Side-chain replacements in a minibinder against galactose-1-phosphate uridylyltransferase

The target is galactose-1-phosphate uridylyltransferase, possibly a single domain of it: MPPAVGERPRDGRGYPVPAITPWEGDQPQFALTDFERSAACARQRRCSVCDRPMARGPVWRVAGASETAAIAEALDAGRPYRNLAPTSEGPGHRACMLYASMVCPYLARPNARRTTSAERADDLTAHVVRGAARGATGAVVGFAEYEYAVTADQVLFRFLQVVEFLPHDTSDRHLDELRAELARPAR

The starting design is a minibinder of 67 residues: SRDEAEHDRLIFQFFVLIIELRSNGGNPDLREALYPYIQLADRAETFSPAELREYIRELREILERFR

Backbone model:
């Protein structure tokens, strides 16, 4: 567990609660994103998980099944991955996102998390306003940079240029591989 | 390239404005004004930078009108 994650407030099960996760009383709402905290992290370049600054250079996030498949296809074809749909999921440190993908109930489980709090969009904007269901597969993905926009009630991100792709599924073997990646010296 | 990066940035801004206008909810006049742009969003990658700048300008005017 990254040290800064270990300092996070914990839920009733002992899980560290990410910086951008809102609380209702003493109950963290893991399916939701706190607007003010997300905006502060995006503006100040702080990790969405541990709330500590991110160095210049790559940032990481977890990708759901459909995005993981799209990244894999682009990389296999030797093409840059291009995703223009905004997401409400903010960036974090490599170690924090690796840890979160293994132990966070909504990042480690299929069908666990909506990635937007916006109302359902029509078919035309479905990939713009809603997070994909996690499915049985996902990835931890490093991007060279991010951009964001703050609207009246949400923070929307886009991520540029894949620099690292760590696909996984929910099997115990893949969890062991993610643990090994987390244990490697990393920037 | 820089030209591709600028094009992608404009597409992102276009989508952000549509999302913001939709989240402003149930005003039927706003929904009517927004509807043509929702129809265009499926084709966002086909528009030139100049067309995207025009759509963005128009969406910002709609946003200001319904603030």
């Amino acid at each position: 567990m990254p040290p800064a994650v270990g300092e996070r407030p914990r839920d009733g099960r002992g899980y560290p609660v990410p910086a951008i996760t809102p609380w209702e009383g003493d109950q963290p709402q893991f399916a939701l994103t706190d607007f003010e905290r997300s905006a502060a992290c995006a503006r100040q370049r702080r990790c969405s998980v541990c709330d500590r600054p991110m160095a210049r250079g790559p940032v990481w996030r977890v990708a759901g099944a459909s995005e993981t498949a799209a990244i894999a296809e682009a990389l296999d074809a030797g093409r840059p991955y291009r995703n223009l749909a905004p997401t409400s999921e903010g960036p974090g440190h490599r170690a924090c996102m690796l840890y979160a993908s293994m132990v966070c109930p909504y990042l480690a489980r299929p069908n666990a998390r909506r990635t937007t709090s916006a109302e359902r969009a029509d078919d035309l904007t479905a990939h713009v306003v809603r997070g994909a269901a996690r499915g049985a597969t996902g990835a931890v993905v490093g991007f060279a940079e991010y951009e964001y926009a703050v609207t009246a009630d949400q923070v929307l991100f886009r991520f540029l240029q894949v620099v690292e792709f760590l696909p996984h599924d929910t099997s115990d073997r893949h969890l062991d591989e993610l643990r090994a990646e987390l244990a490697r010296p990393a920037r | 390239s820089r030209d591709e990066a600028e094009h992608d940035r404009l597409i992102f801004q276009f989508f952000v404005l549509i999302i913001e206008l939709r989240s402003n909810g149930g005003n039927p006049d706003l929904r009517e004004a927004l509807y043509p742009y929702i129809q265009l969003a499926d084709r966002a990658e086909t528009f030139s930078p100049a067309e995207l700048r025009e759509y963005i300008r128009e969406l910002r005017e709609i946003l200001e009108r319904f603030r």

The site is built from target strands and loops, with helices alongside. The binder's first helix lays Ile11, Phe12, Phe15, Val16 and Ile19 on a largely nonpolar surface that includes target Leu84, Pro86, Ala149 and Leu156. At one end, binder Asp8 and Glu45 form salt bridges with target Arg82. At the other, binder Glu20 hydrogen-bonds to the backbone of target Ala152.

All structures and binding changes described here are computed predictions, not experimental observations. Each design is made from and compared with the baseline, the best design so far.

With I38H, in the binder's second helix, predicted binding is essentially unchanged. Isoleucine rests on target Leu124, whereas the more polar histidine only grazes Asp123 and Leu124. This nonpolar contact seems to contribute little, and the starting design remains the baseline.

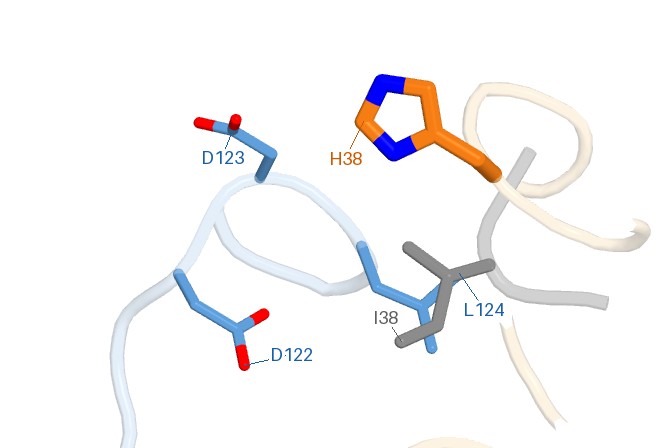
I38H is shown with the old side chain in gray, the new one in orange, and target Asp122, Asp123 and Leu124 in blue. Only one of the repeated predictions is pictured each time, with dashes for its possible hydrogen bonds; the discussion ignores those that don't recur across predictions.

R9H, in the first helix, is predicted to improve binding. Arginine only brushes target Glu147 and Arg158, while histidine lies against Glu147 and hydrogen-bonds to it. Binder Phe12 also gains contact with Glu147, and binder Phe15 trades target Val128 for Ala85. The shorter side chain may suit the distance to the strand while removing a positive charge near Arg158. His9 is carried forward.

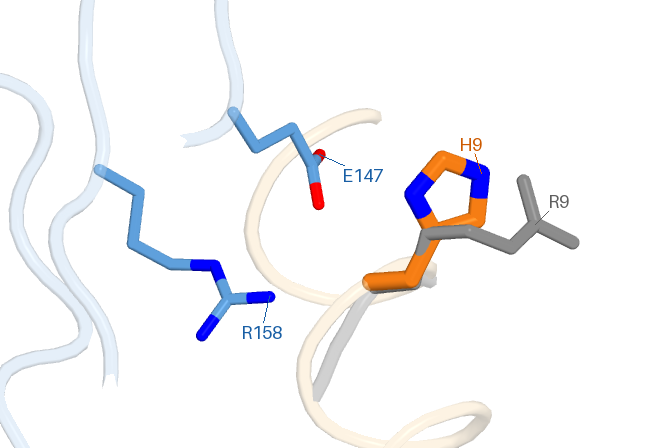
R9H is shown beside target Glu147 and Arg158.

The modelled interaction gets weaker with F15W. Phenylalanine, midway along the first helix, covers target loop residues Leu84, Ala85 and Pro86. Tryptophan keeps only Pro86 of these and reaches Thr125 and Val128. Binder His9 loses its packing against target Glu147, and binder Glu20 its backbone hydrogen bond, suggesting that the larger ring shifts the helix. The baseline keeps Phe15.

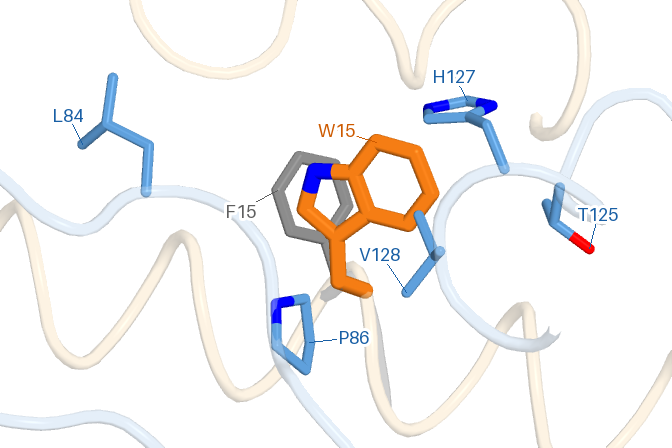
F15W is shown among target Leu84, Pro86, Thr125, His127 and Val128, with the old binder overlaid on the new pose.

E20I is computed to be strongly unfavorable. Isoleucine still touches target Thr151, but its side chain cannot hydrogen-bond to Ala152. Binder Asp8, His9 and Val16 lose packing against target Leu84, Glu147 and Leu156, respectively, while binder Arg22 and Ile38 pick up target Leu124. A branched side chain with nothing to offer in place of that bond may let the binder settle into a poorer position. The replacement is dropped.

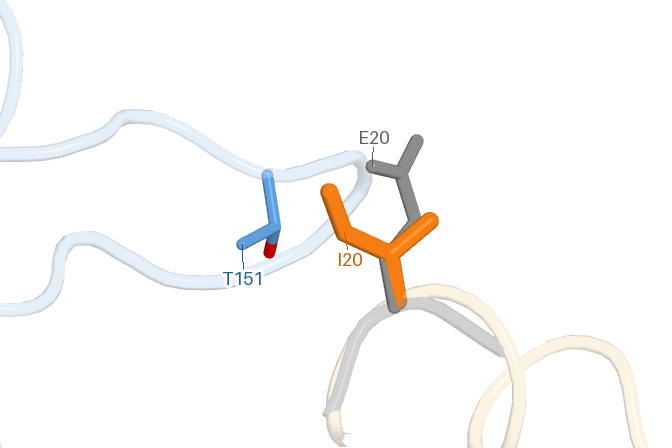
E20I appears next to target Thr151, with the old binder overlaid on the new pose.

For D8Y+H9N+I11Y+F15M, predicted binding is greatly reduced. The binder can no longer be placed reliably, so its new contacts are unknown. The replaced residues supply a salt bridge to target Arg82, the hydrogen bond to Glu147 and packing along Leu84 to Pro86. Disturbing these together is a plausible cause, but no single replacement can be blamed, and none is kept.

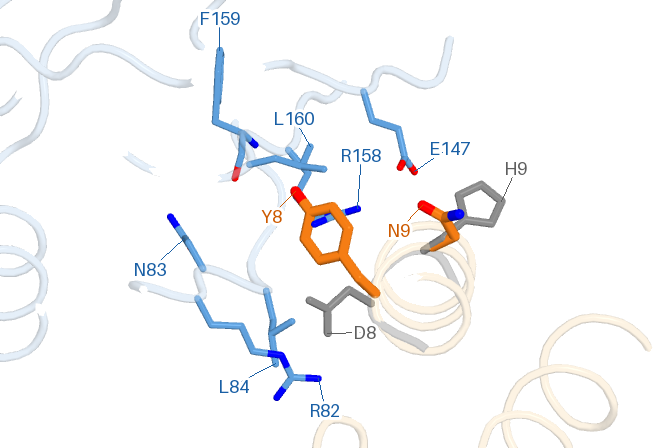
D8Y and H9N are superimposed on the earlier pose, near target Arg82, Leu84, Glu147 and Arg158.

The F15I design is expected to be a weaker binder. Isoleucine retains target Pro86 but gives up Leu84 and Ala85. Binder Ile19 also loses Pro86, and the hydrogen bond from binder Glu20 again disappears. Both a larger and a smaller side chain disturb other contacts, so shape probably matters here as well as nonpolar character. The baseline stands.

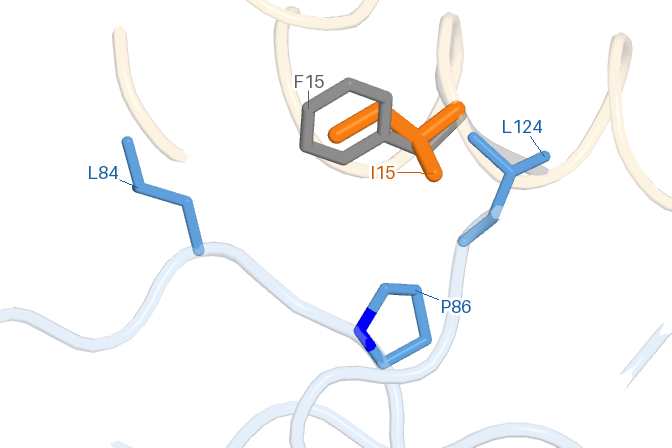
F15I is drawn with target Leu84, Pro86 and Leu124, the old binder laid over the new pose.

F12V is predicted to impair binding severely. In the baseline, Phe12 nestles among target Pro86 and two strand segments, Glu147 to Ala149 and Leu156 to Arg158. With valine, no dependable arrangement of the complex emerges. Valine is probably too small to span the surface that the aromatic ring covers, and Phe12 stays.

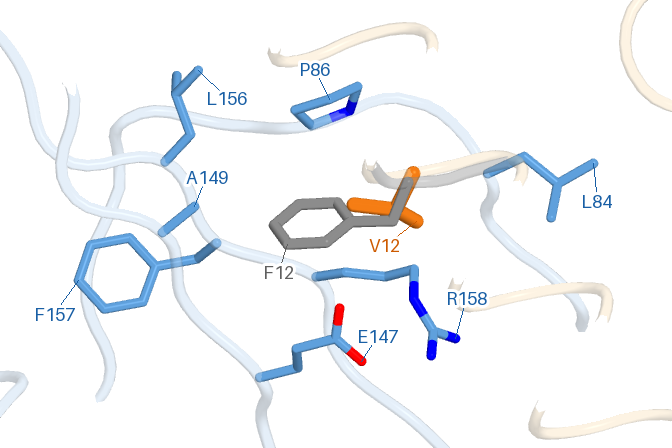
F12V is superimposed on the earlier pose, among target Pro86, Glu147, Ala149, Leu156 and Arg158.

With E4Q+F15L+E20W+S23R, the modelled interaction gets stronger. Gln4 skims target Arg82, where Glu4 has no lasting contact, and Leu15 keeps only Pro86 of phenylalanine's partners. Trp20 lacks glutamate's hydrogen bond but lies against both target Thr151 and Ala152. Where Ser23 hardly reaches the target loop, Arg23 forms a salt bridge with Asp153 and both hydrogen-bonds to and rests against Gln154.

The new loop contacts are a plausible source of the gain, although no replacement is isolated. Evidently, neither the hydrogen bond at position 20 nor the wider reach of Phe15 is indispensable in this combination. All four replacements enter the baseline.

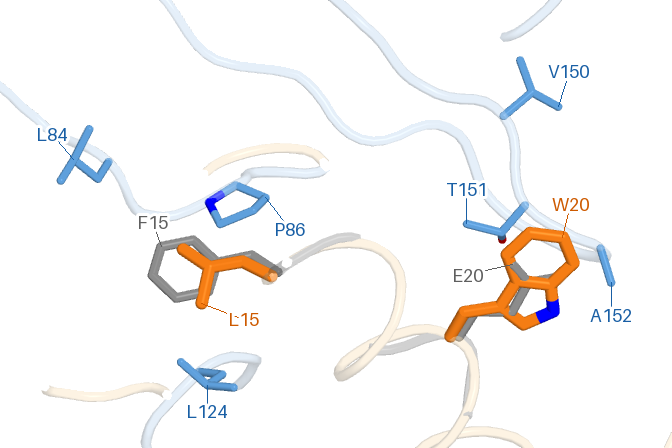
F15L and E20W are shown with target Leu84, Pro86, Thr151 and Ala152, the old binder laid over the new pose.

I18V leaves predicted binding about the same. Shortening this first-helix side chain removes its contact with target Leu124, again suggesting that packing there counts for little. Ile18 is retained.

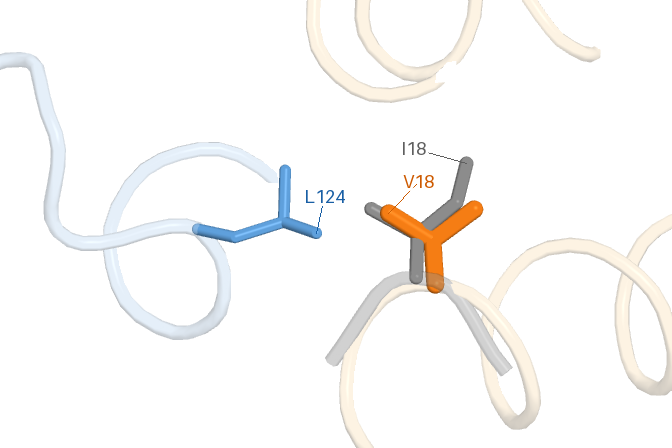
I18V is shown with target Leu124.

R23E is computed to be unfavorable. Glutamate hydrogen-bonds to target Thr151 and Gln154 and to the backbone of Ala152 and Asp153, but it puts a negative charge beside Asp153 in place of the salt bridge. Binder Trp20 also loses target Ala152. Charge pairing appears to outweigh the added hydrogen bonds, and the baseline keeps Arg23.

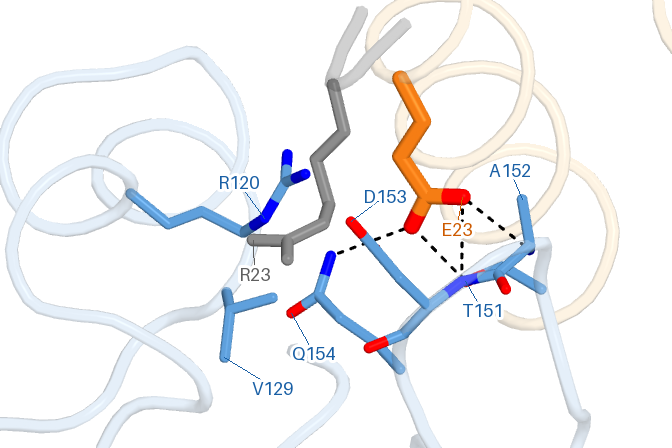
R23E appears alongside target Arg120, Thr151, Ala152, Asp153 and Gln154.

The Q4S+D8F+D42H+E45I design is expected to be a much weaker binder. Its placement on the target is too uncertain to assign contacts. In the baseline, Gln4 and loop residue Asp42 make little or no contact, while Asp8 and loop residue Glu45 both pair with target Arg82. Losing those salt bridges is a likely explanation, though untested on its own. The design is set aside.

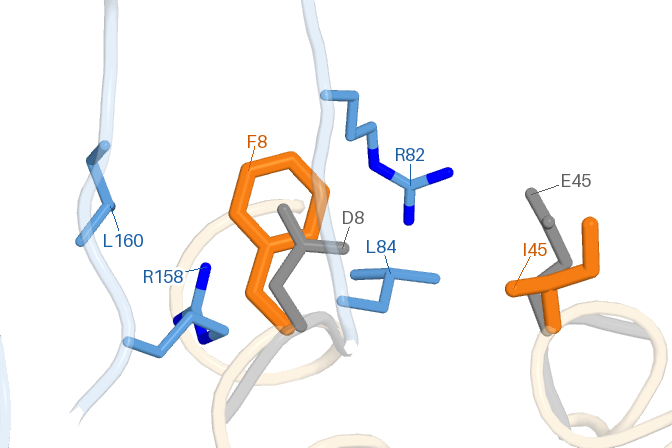
D8F and E45I are superimposed on the earlier pose, near target Arg82, Leu84, Arg158 and Leu160.

I11Y+F12R+Q13K+E45R sharply reduces predicted binding and yields no trustworthy bound structure. Binder Gln13 has no steady contact to lose, but the other replacements alter the packing on target Leu84, put a charge in place of the Phe12 ring, and reverse a charge facing target Arg82. Any of these could contribute, and the baseline is unchanged.

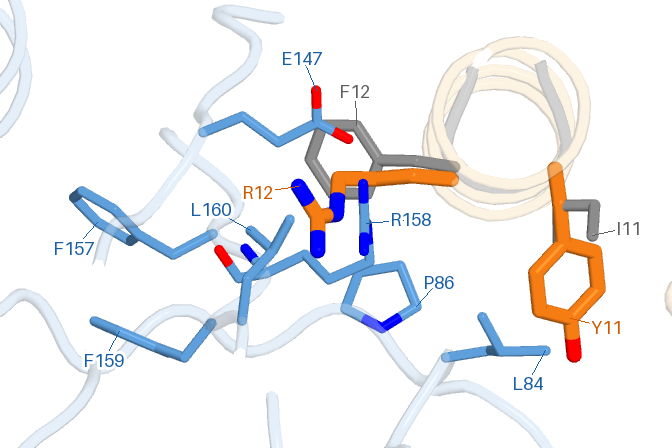
F12R and I11Y are laid over the earlier pose, with target Leu84, Pro86, Glu147 and Arg158.

The modelled interaction also gets much weaker with I11H+V16M+R23M+A41S, and the binding geometry is unresolved. In the baseline, Ile11 meets target Leu84, Val16 fits against Ala149 and Leu156, and Ala41 grazes Leu124. Methionine cannot reproduce the salt bridge of binder Arg23, and added polarity at 11 or length at 16 may compound that loss. These effects cannot be separated, and nothing is carried forward.

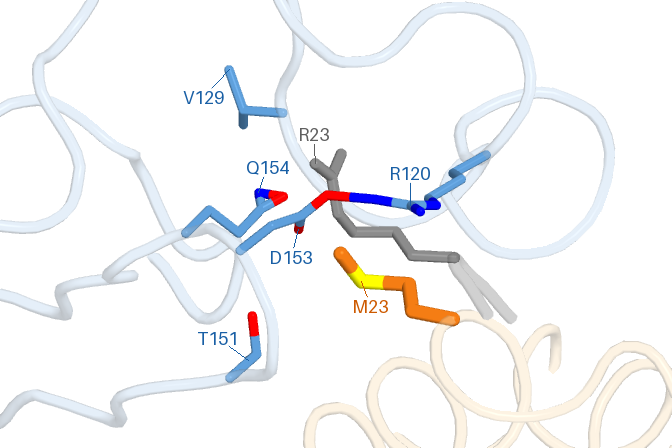
R23M is shown with target Arg120, Val129, Thr151, Asp153 and Gln154.

I11V+F12R+L15K+E45K is predicted to impair binding greatly, with no reliable placement of the binder. Ile11, which touches target Leu84, is shortened, and the nonpolar Phe12 and Leu15 over target Pro86 become charged. Lysine also replaces an acidic partner of target Arg82. The cost of burying charges, together with repulsion, could explain the result. The baseline holds.

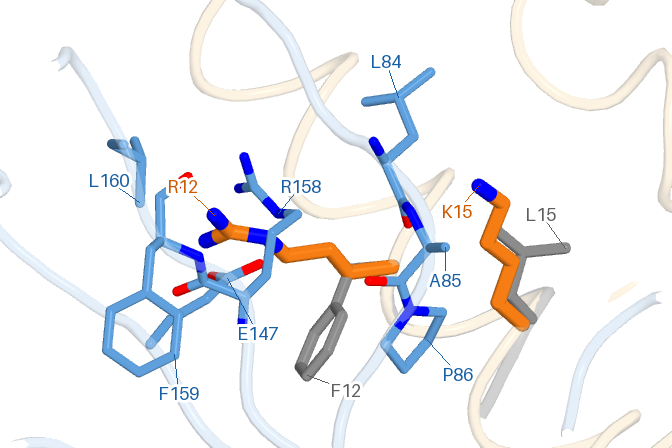
F12R and L15K are laid over the earlier pose, with target Leu84, Ala85, Pro86, Glu147 and Arg158.

N24M is computed to be favorable. Neither asparagine nor methionine at this first-helix position touches the target consistently, so the contacts do not explain the gain. Methionine generally suits a helix better and might steady the segment carrying binder Trp20 and Arg23. Met24 is kept.

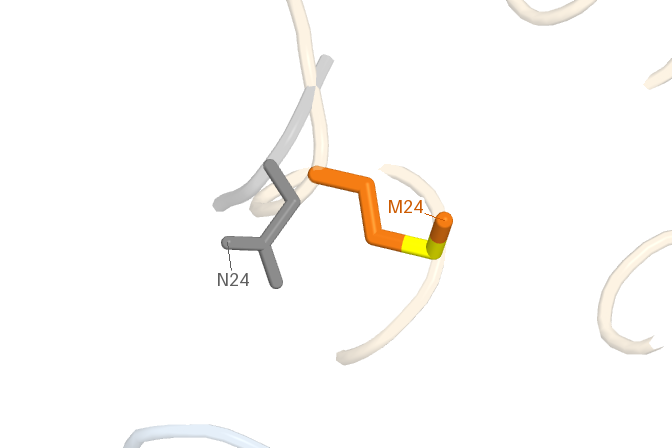
N24M is shown with no target residue close enough to draw.

The best design overall carries E4Q+R9H+F15L+E20W+S23R+N24M and is expected to be a much stronger binder than the starting design: SRDQAEHDHLIFQFLVLIIWLRRMGGNPDLREALYPYIQLADRAETFSPAELREYIRELREILERFR

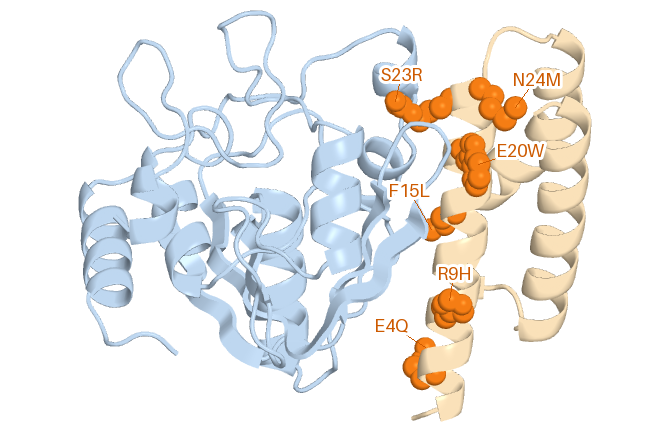
The final complex is shown with the target in pale blue, the binder in pale orange and the side chains that differ from the start as orange spheres.

For this target, the predictions favor a helix with a nonpolar center and matched polar residues at each end. The center relies on binder Phe12 against the target strands, surrounded by aliphatic side chains at 11, 15, 16 and 19. At one end, the predictions favor histidine at 9 for target Glu147 and acidic residues at 8 and 45 for target Arg82, although those acids are only ever replaced in combinations. At the other, they favor arginine at 23 for target Asp153, despite the nearby positive charge of target Arg120, with methionine at 24 just off the interface. Binder Leu15 on target Pro86 and binder Trp20 on target Thr151 and Ala152 are supported only as part of a group.

The predictions argue against shrinking Phe12, placing an acid at 23, or using tryptophan or isoleucine at 15 or isoleucine at 20 as lone replacements. They also disfavor combinations that charge the nonpolar face or strip target Arg82 of its partners. Binder positions 18 and 38, near target Leu124, appear more tolerant.